# Variants of a minibinder against a cupin domain-containing protein

The target is a cupin domain-containing protein from Streptosporangiales.

Target sequence: MTPPPGRPAPHGTAPQTPIDLFASFIHLGQDGTIHTGGRSGDPDTGGWRVSTFHARTDADVHAGHWQVHPEAEQVVCCLIGKMRLYLRPRGPGRREEEVTLTAGTAAVVPRGRWHRLELDTPCTIMTVTQPRGSRLEGPPLGSASPAAR

Starting binder sequence: SSREERRAMKFVEEIIRKIARMEREGASAREMKREVARVIYRLEREARRLERELARAGSDEEYRRVAARLFEVTQKLYGLYNLLELLRMDQ

Predicted complex (target, then binder):
Amino acid sequence: MTPPPGRPAPHGTAPQTPIDLFASFIHLGQDGTIHTGGRSGDPDTGGWRVSTFHARTDADVHAGHWQVHPEAEQVVCCLIGKMRLYLRPRGPGRREEEVTLTAGTAAVVPRGRWHRLELDTPCTIMTVTQPRGSRLEGPPLGSASPAAR
Amino acid sequence: SSREERRAMKFVEEIIRKIARMEREGASAREMKREVARVIYRLEREARRLERELARAGSDEEYRRVAARLFEVTQKLYGLYNLLELLRMDQ
């Protein structure tokens, strides 16, 4: 069975080729199919994406930027390490919400909520996100460098 | 491995500076993403070549040398994947 034109062949479909979680996204199709793709691959995919990555510093989690995912809720998992998730205030007089995540814990970011991560240690992070329409808000690339200030 | 990690970080920082310069000079988000993707593509090919070399290493010294090179390339890739994801999330 040949996949449709323009769609990459599923990674590790047969025989038993393990998926490298740190080099691949896992895409969860609405029809229950599962596909893999390289992290450098086609960015214009709808649906759910499982992303696993190592984060050594705040830059690896874009700590200087707020993020939003308008398509759906997002699961943010801490597999190794300790980190903090911040949710931007929901209204006047409200404070920024903070959730601490340690190894083996996760949080659900509500749809459309601006959020950011900061690391307390190097972390291994897994997210389940619908990435279409996601945006960043924050300083221009490179402007947060201590040396540039 | 610590030496390889530091070299990889410096490489990624150089790419970030290039991308930041492109942005200041008016490059589009698409142009910046294309440049990062180009570097990623080259490094992914190098990683595959090194993986093949590692599989056929004939001595402990050759194995360690190739493994160190592969580790460095992999660390570069992880940093650039993070950069590409940031660029894909337009402000």

All structures and binding effects reported here are computed predictions, not measurements.

## 1. E85L

Binding to the target under E85L is predicted to be impaired relative to the starting design. E85, in binder helix 3, forms a salt bridge with target R49, whereas the leucine variant cannot be placed reliably on the target. The charge pair, which leucine cannot form, probably helps anchor the helix. E85 stays.

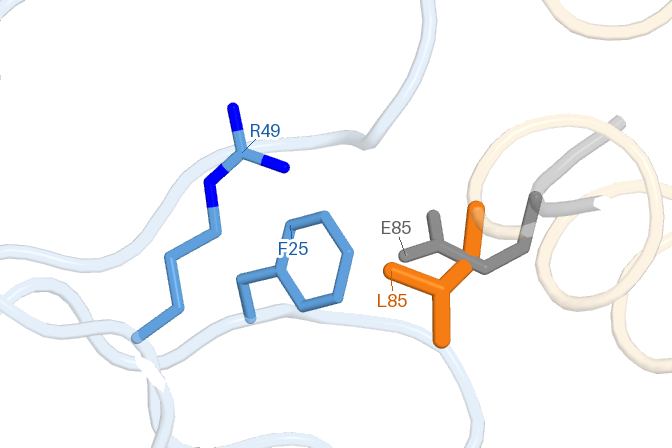
E85L near target F25 and R49, with the old side chain gray, the new one orange and target residues blue. The close-ups each come from a single predicted structure, whose polar contacts are dashed; some don't hold up in repeat predictions, and the text doesn't count them.

## 2. M89N

Incorporating M89N is expected to reduce affinity. M89, in helix 3, lies against target Q67, S134 and L136, and its backbone hydrogen-bonds to that of L136. Asparagine yields no dependable binding geometry, perhaps because a short polar side chain cannot cover this surface. M89 is retained.

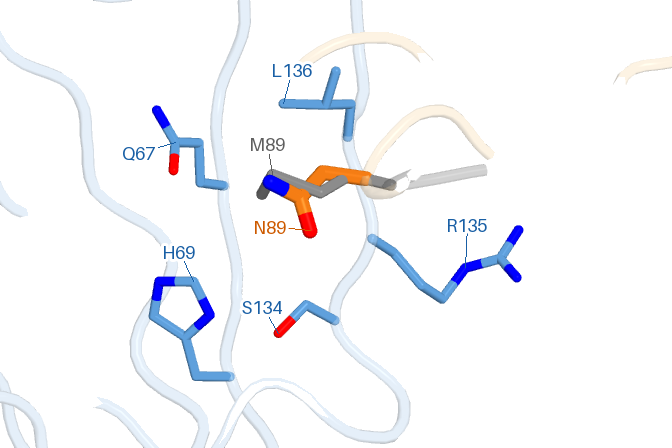
M89N overlaid on the earlier design's pose, near target Q67, S134 and L136.

## 3. R88Q

Introduced into the binder, R88Q leaves predicted affinity roughly conserved. R88, in helix 3, hydrogen-bonds to the backbone of target R39, S40 and G41 and rests on P43. Glutamine keeps the G41 and P43 contacts, which may suffice. Elsewhere, binder E85 gains a salt bridge with target R39, and binder M89 loses its backbone hydrogen bond. R88 stays.

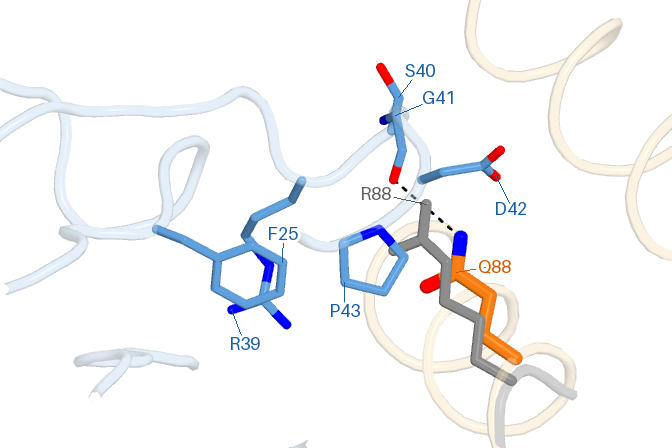
R88Q beside target R39, S40, G41 and P43.

## 4. T74K

Given T74K, modelled binding to the target rises. T74, in helix 3, has no persistent target contact. The longer, positively charged lysine forms a salt bridge with target D20, and binder Y78 gains a hydrogen bond to the same residue. Engaging this acidic loop residue probably explains the gain, and T74K is carried forward.

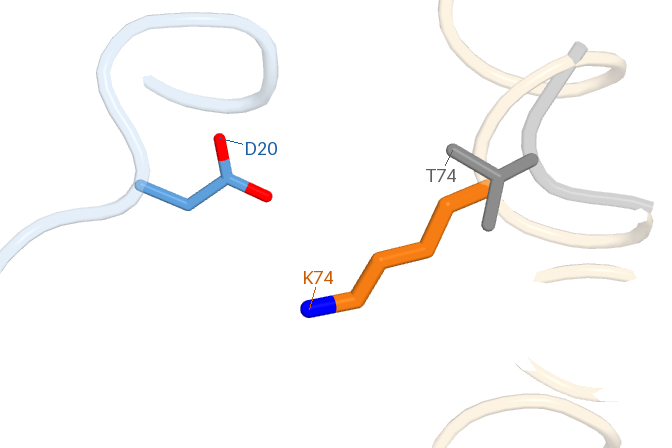
T74K beside target D20.

## 5. I16R

The affinity prediction for I16R is an improvement over the best design so far. I16, in helix 1, makes no lasting target contact. Arginine only grazes target A59 and D60, while binder N82 loses a hydrogen bond to D60. These contacts do not readily explain the gain, although longer-range charge attraction may contribute. I16R is kept.

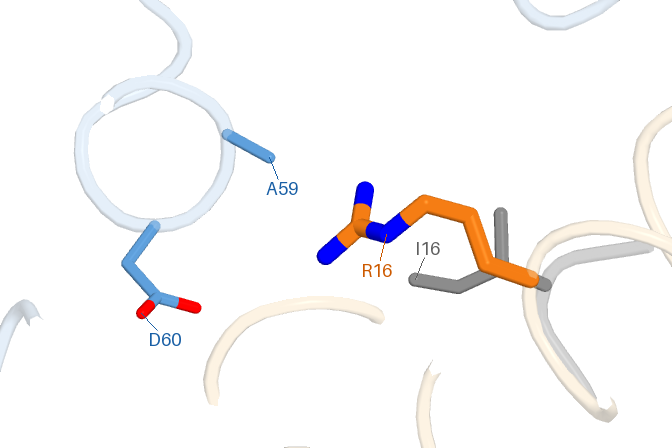
I16R near target A59 and D60.

## 6. R16K

Variant R16K is predicted to bind about as well as the best design so far. Lysine turns arginine's glancing contact into a salt bridge with target D60, which binder N82 and L86 also engage. However, binder E5 loses its salt bridge with target R56, and binder E23 loses contacts with target P140 and L141. Either positive residue seems suitable, and R16 remains.

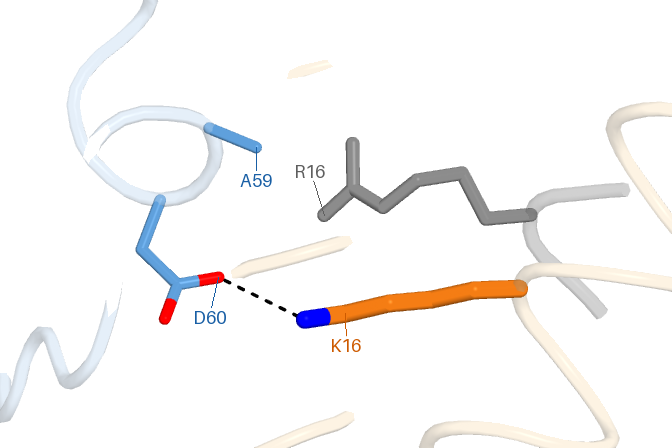
R16K near target A59 and D60.

## 7. E44P

Under E44P, computed binding is impaired. E44, in helix 2, hydrogen-bonds to target S40, whereas proline makes no stable contact. Proline also lacks the backbone amide hydrogen that supports a helix, so distortion may add to the cost. E44 is retained.

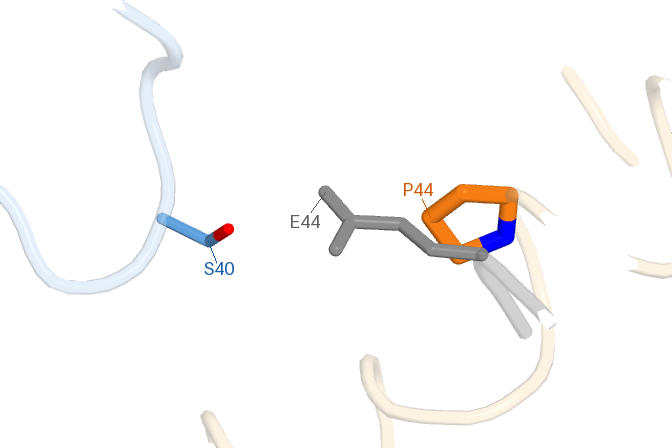
E44P near target S40.

## 8. I40S, E85Y, L86N and L87W

Incorporating I40S, E85Y, L86N and L87W is expected to reduce affinity sharply. Beforehand, binder E85 pairs with target R49, and binder L86 nestles against target H62, L136 and L141. Binder I40 and L87 only brush target S40 and L141, respectively. The variant has no reliable placement. Losing both the charge pair and the hydrophobic packing is a plausible cause, but no mutation is isolated and none is kept.

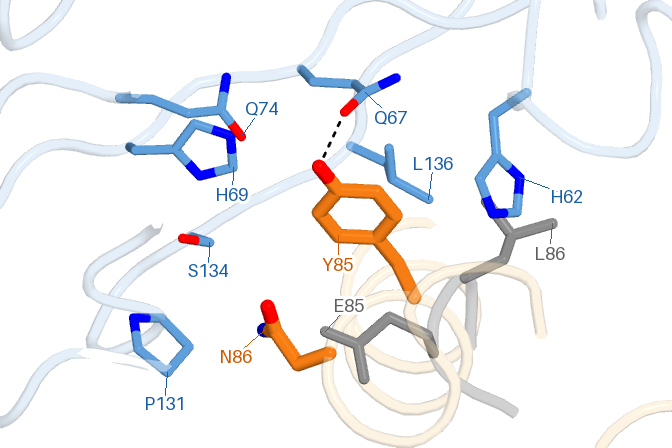
E85Y and L86N with target residues including H62, P131 and L136.

## 9. E5Y, E44N, N82H and D90M

Introduced together, E5Y, E44N, N82H and D90M compromise predicted affinity. Binder position 5 trades its salt bridge with target R56 for packing, and position 44 loses its hydrogen bond to target S40. At position 82 in helix 3, histidine hydrogen-bonds to the backbone of target D60 instead of H54 and leans on F53. Binder M90 reaches target L141, whereas D90 only skims target L136. The decline cannot be assigned to one change, and the set is dropped.

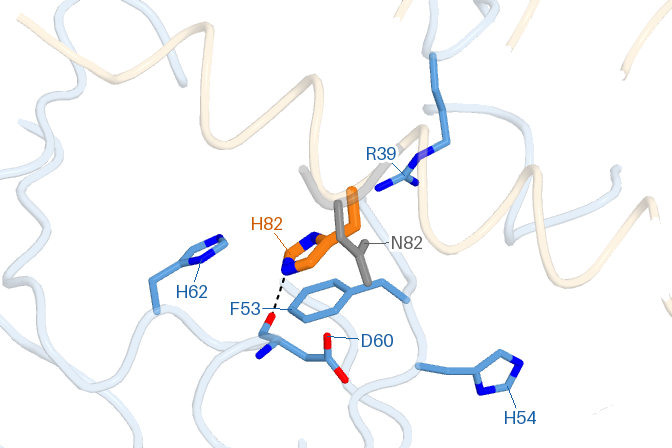
N82H near target F53, H54 and D60.

## 10. Y78I

With Y78I, predicted binding drops. Y78, in helix 3, hydrogen-bonds to target D20 and sits against F22. Isoleucine contacts target F22 and H54 but has no hydroxyl to offer D20. The site appears to favor a side chain that combines packing with hydrogen bonding, and Y78 stays.

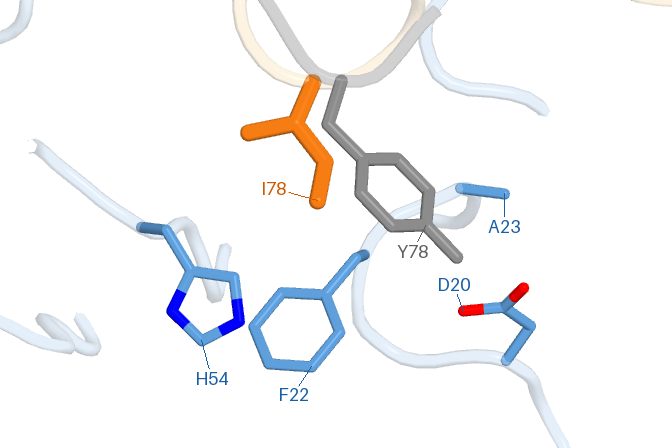
Y78I among target D20, F22, A23 and H54.

## 11. D90M

The affinity prediction for D90M is a large improvement over the best design so far. D90, in the loop after helix 3, makes only marginal contact with target L136. Methionine settles against target L141, while binder R16 and N82 gain hydrogen bonds to target A59 and D60, respectively.

A flexible hydrophobic side chain probably suits these target leucines better than a carboxylate does. The result also suggests that the accompanying mutations masked this benefit in variant 9. D90M is carried forward.

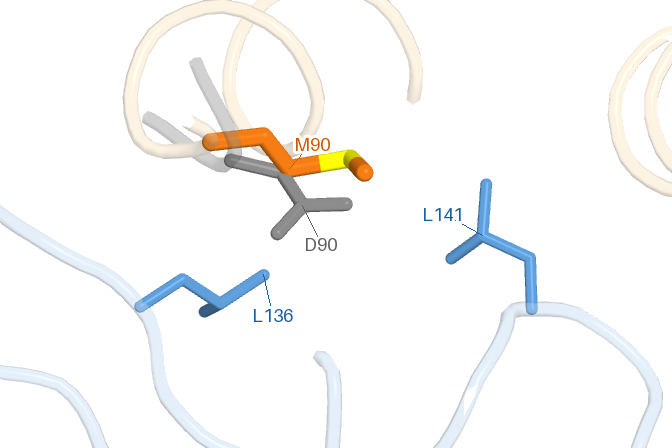
D90M near target L136 and L141.

## 12. E85Q

Variant E85Q is modelled as a compromised binder. Glutamine contacts target F25 in place of the salt bridge to R49, and binder N82 loses contacts with target F53 and D60. Because glutamine is close to glutamate in size but neutral, this result, like E85L, points to a need for negative charge. E85 remains.

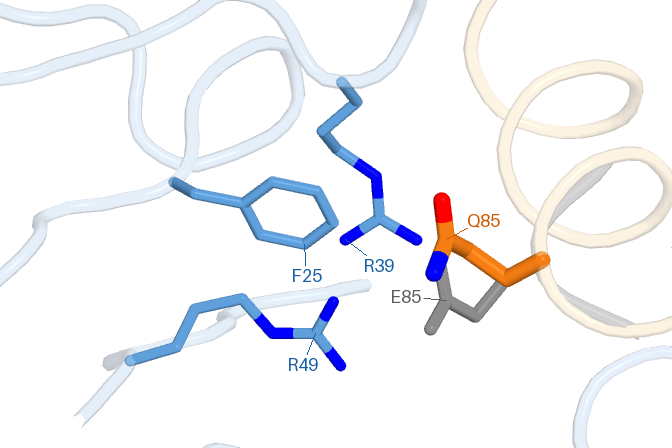
E85Q among target F25, R39 and R49.

## 13. E5Y, A37L, Q75D and M89Y

Binding under E5Y, A37L, Q75D and M89Y is predicted to be improved. At target R56, binder Y5 replaces a salt bridge with packing, while D75 in helix 3 replaces a hydrogen bond with a salt bridge. L37, in helix 2, reaches target S40, which alanine does not. Binder Y89 gives up methionine's contact with target Q67 but keeps those with S134, R135 and L136, including the backbone hydrogen bond. All four mutations are kept, although none can be credited individually.

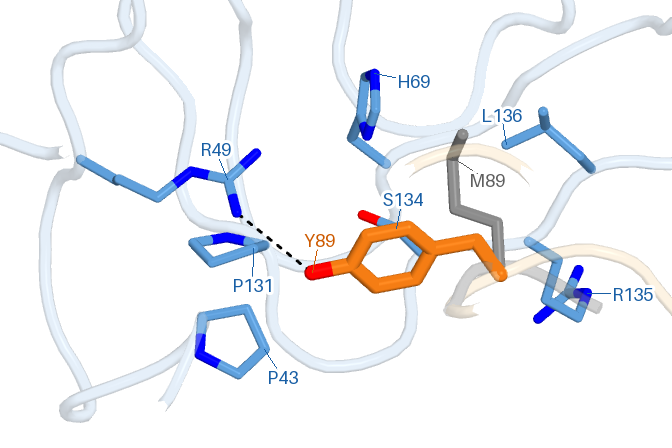
M89Y with target residues including S134, R135 and L136.

## 14. Y5E

Incorporating the reversion Y5E is not expected to alter affinity appreciably. Like tyrosine, glutamate at this helix 1 position lies against target R56, and it adds a salt bridge. Binder Y78 meanwhile loses contact with target H54. The preceding gain therefore probably arises among the other three mutations. Y5 stays.

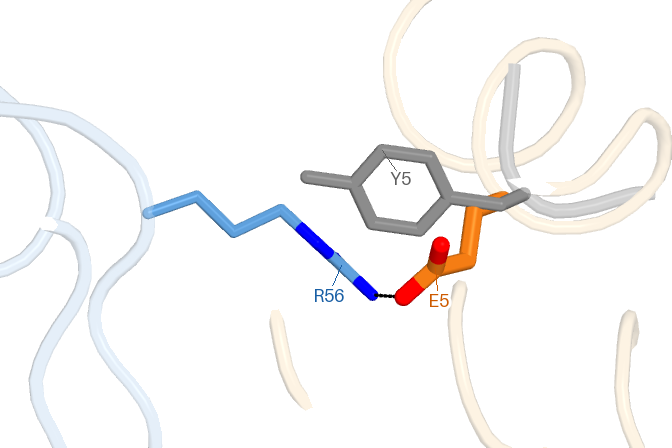
Y5E beside target R56.

## 15. Y5D, R16I, L37T and I40N

Introduced into the binder, Y5D, R16I, L37T and I40N give a lower computed affinity. Binder position 5 loses contact with target R56. Position 16 gives up its hydrogen bond to target A59 and salt bridge with D60, and merely brushes L141. In helix 2, T37 largely withdraws from target S40, while binder N40 turns a faint contact with that serine into a hydrogen bond. Losing the positive charge at position 16 may contribute, consistent with variant 5, but the effects are not separated. The set is dropped.

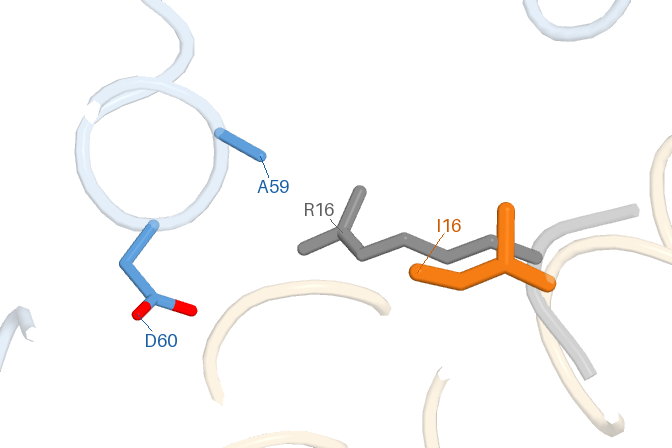
R16I near target A59 and D60.

## 16. Y5Q

Given Y5Q, modelled binding stays about level. Glutamine rests against target R56 much as tyrosine does. Aromatic, acidic and neutral polar residues thus perform similarly, suggesting that binder position 5 needs no particular charge or ring. Y5 is retained.

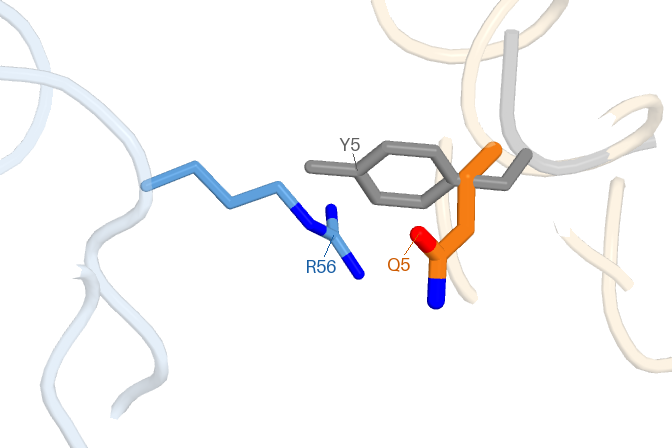
Y5Q beside target R56.

## 17. Y81E

The affinity prediction for Y81E is a steep decline from the best design so far. Y81, in helix 3, lies across target A23 and R39. Glutamate keeps the R39 contact and adds a salt bridge, but loses A23. Binder R16 also shifts from target A59 and D60 to the backbone of L141. The new charge pair apparently cannot replace the broad packing surface of the ring, and Y81 stays.

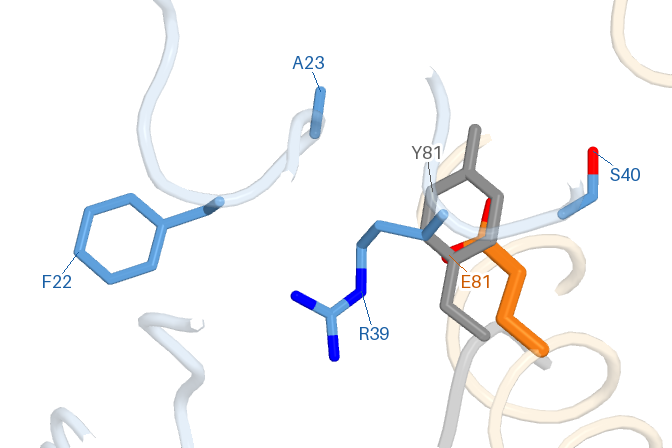
Y81E among target F22, A23, R39 and S40.

## 18. D75F, Y81L, L87A and R88E

The variant carrying D75F, Y81L, L87A and R88E is predicted to be a severely compromised binder. These helix 3 mutations remove the charge paired with target R56, the ring against A23 and R39, the leucine near L141, and the hydrogen-bond donor to the R39 and G41 backbone. No trustworthy bound arrangement emerges, so the individual costs are unresolved. None is kept.

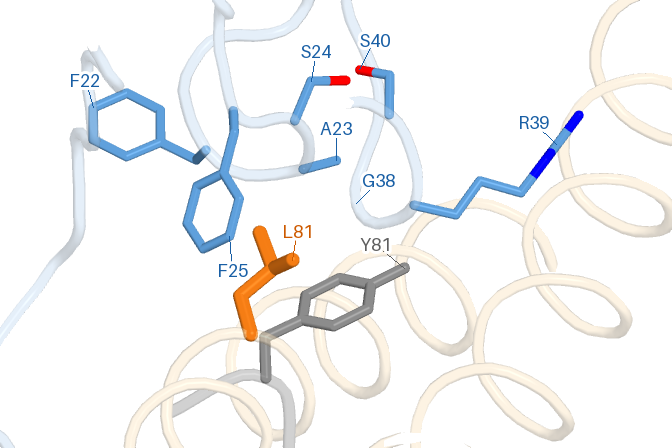
Y81L with target residues including F22, A23 and R39.

## 19. Y41H

Under Y41H, predicted binding is essentially preserved. Both tyrosine and histidine at this helix 2 position only graze target S40, suggesting a peripheral role. Y41 remains.

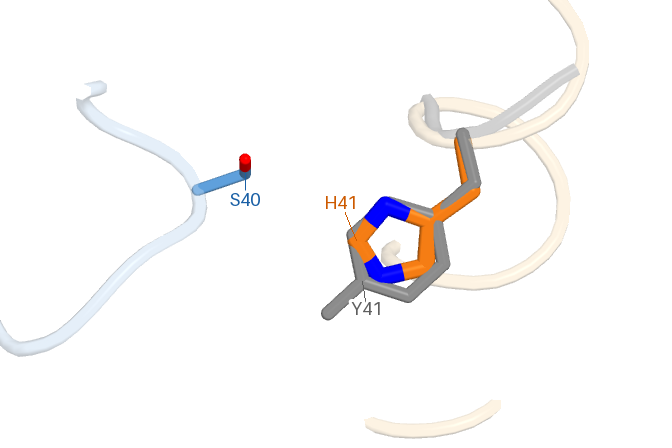
Y41H near target S40.

## Final design and target preferences

The best design overall is variant 13, which carries E5Y, I16R, A37L, T74K, Q75D, M89Y and D90M. It is predicted to bind far better than the starting design, and its interface is modelled with confidence.

Final binder sequence: SSREYRRAMKFVEEIRRKIARMEREGASAREMKREVLRVIYRLEREARRLERELARAGSDEEYRRVAARLFEVKDKLYGLYNLLELLRYMQ

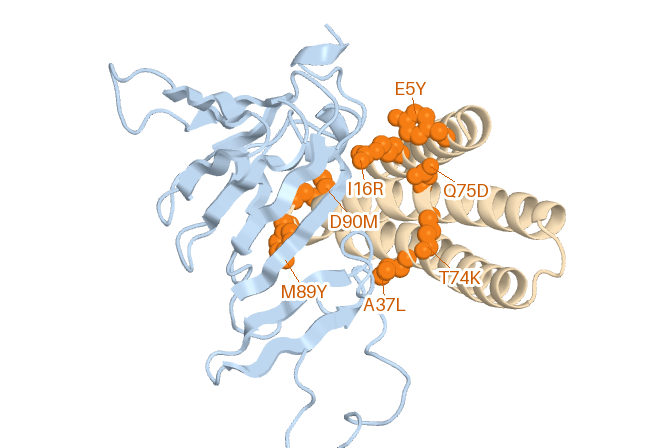
The final complex, with the target pale blue, the binder pale orange and side chains that differ from the start as orange spheres.

The predictions favor an interface carried mainly by binder helix 3, with charges matched to the target. They prefer glutamate at binder position 85 for target R49, lysine at 74 for target D20, and arginine or lysine at 16 in helix 1 near target D60. Binder D75 pairs with target R56, although its benefit is not isolated.

They also favor substantial packing surfaces: tyrosine at binder position 78 for target F22 and D20, tyrosine at 81 for target A23 and R39, and methionine at 90 for target L141. Binder L86 and a large residue at 89, methionine or tyrosine, cover the region around target L136 and L141. Binder position 88 accepts arginine or glutamine as a hydrogen-bond donor to the target backbone, and positions 5 and 41 tolerate some variety.

The predictions disfavor neutralizing binder E85, replacing Y78 with isoleucine or Y81 with glutamate, placing proline at 44, and putting short polar residues at 89 or 90. An added salt bridge is not enough to improve predicted binding when it comes at the expense of important packing.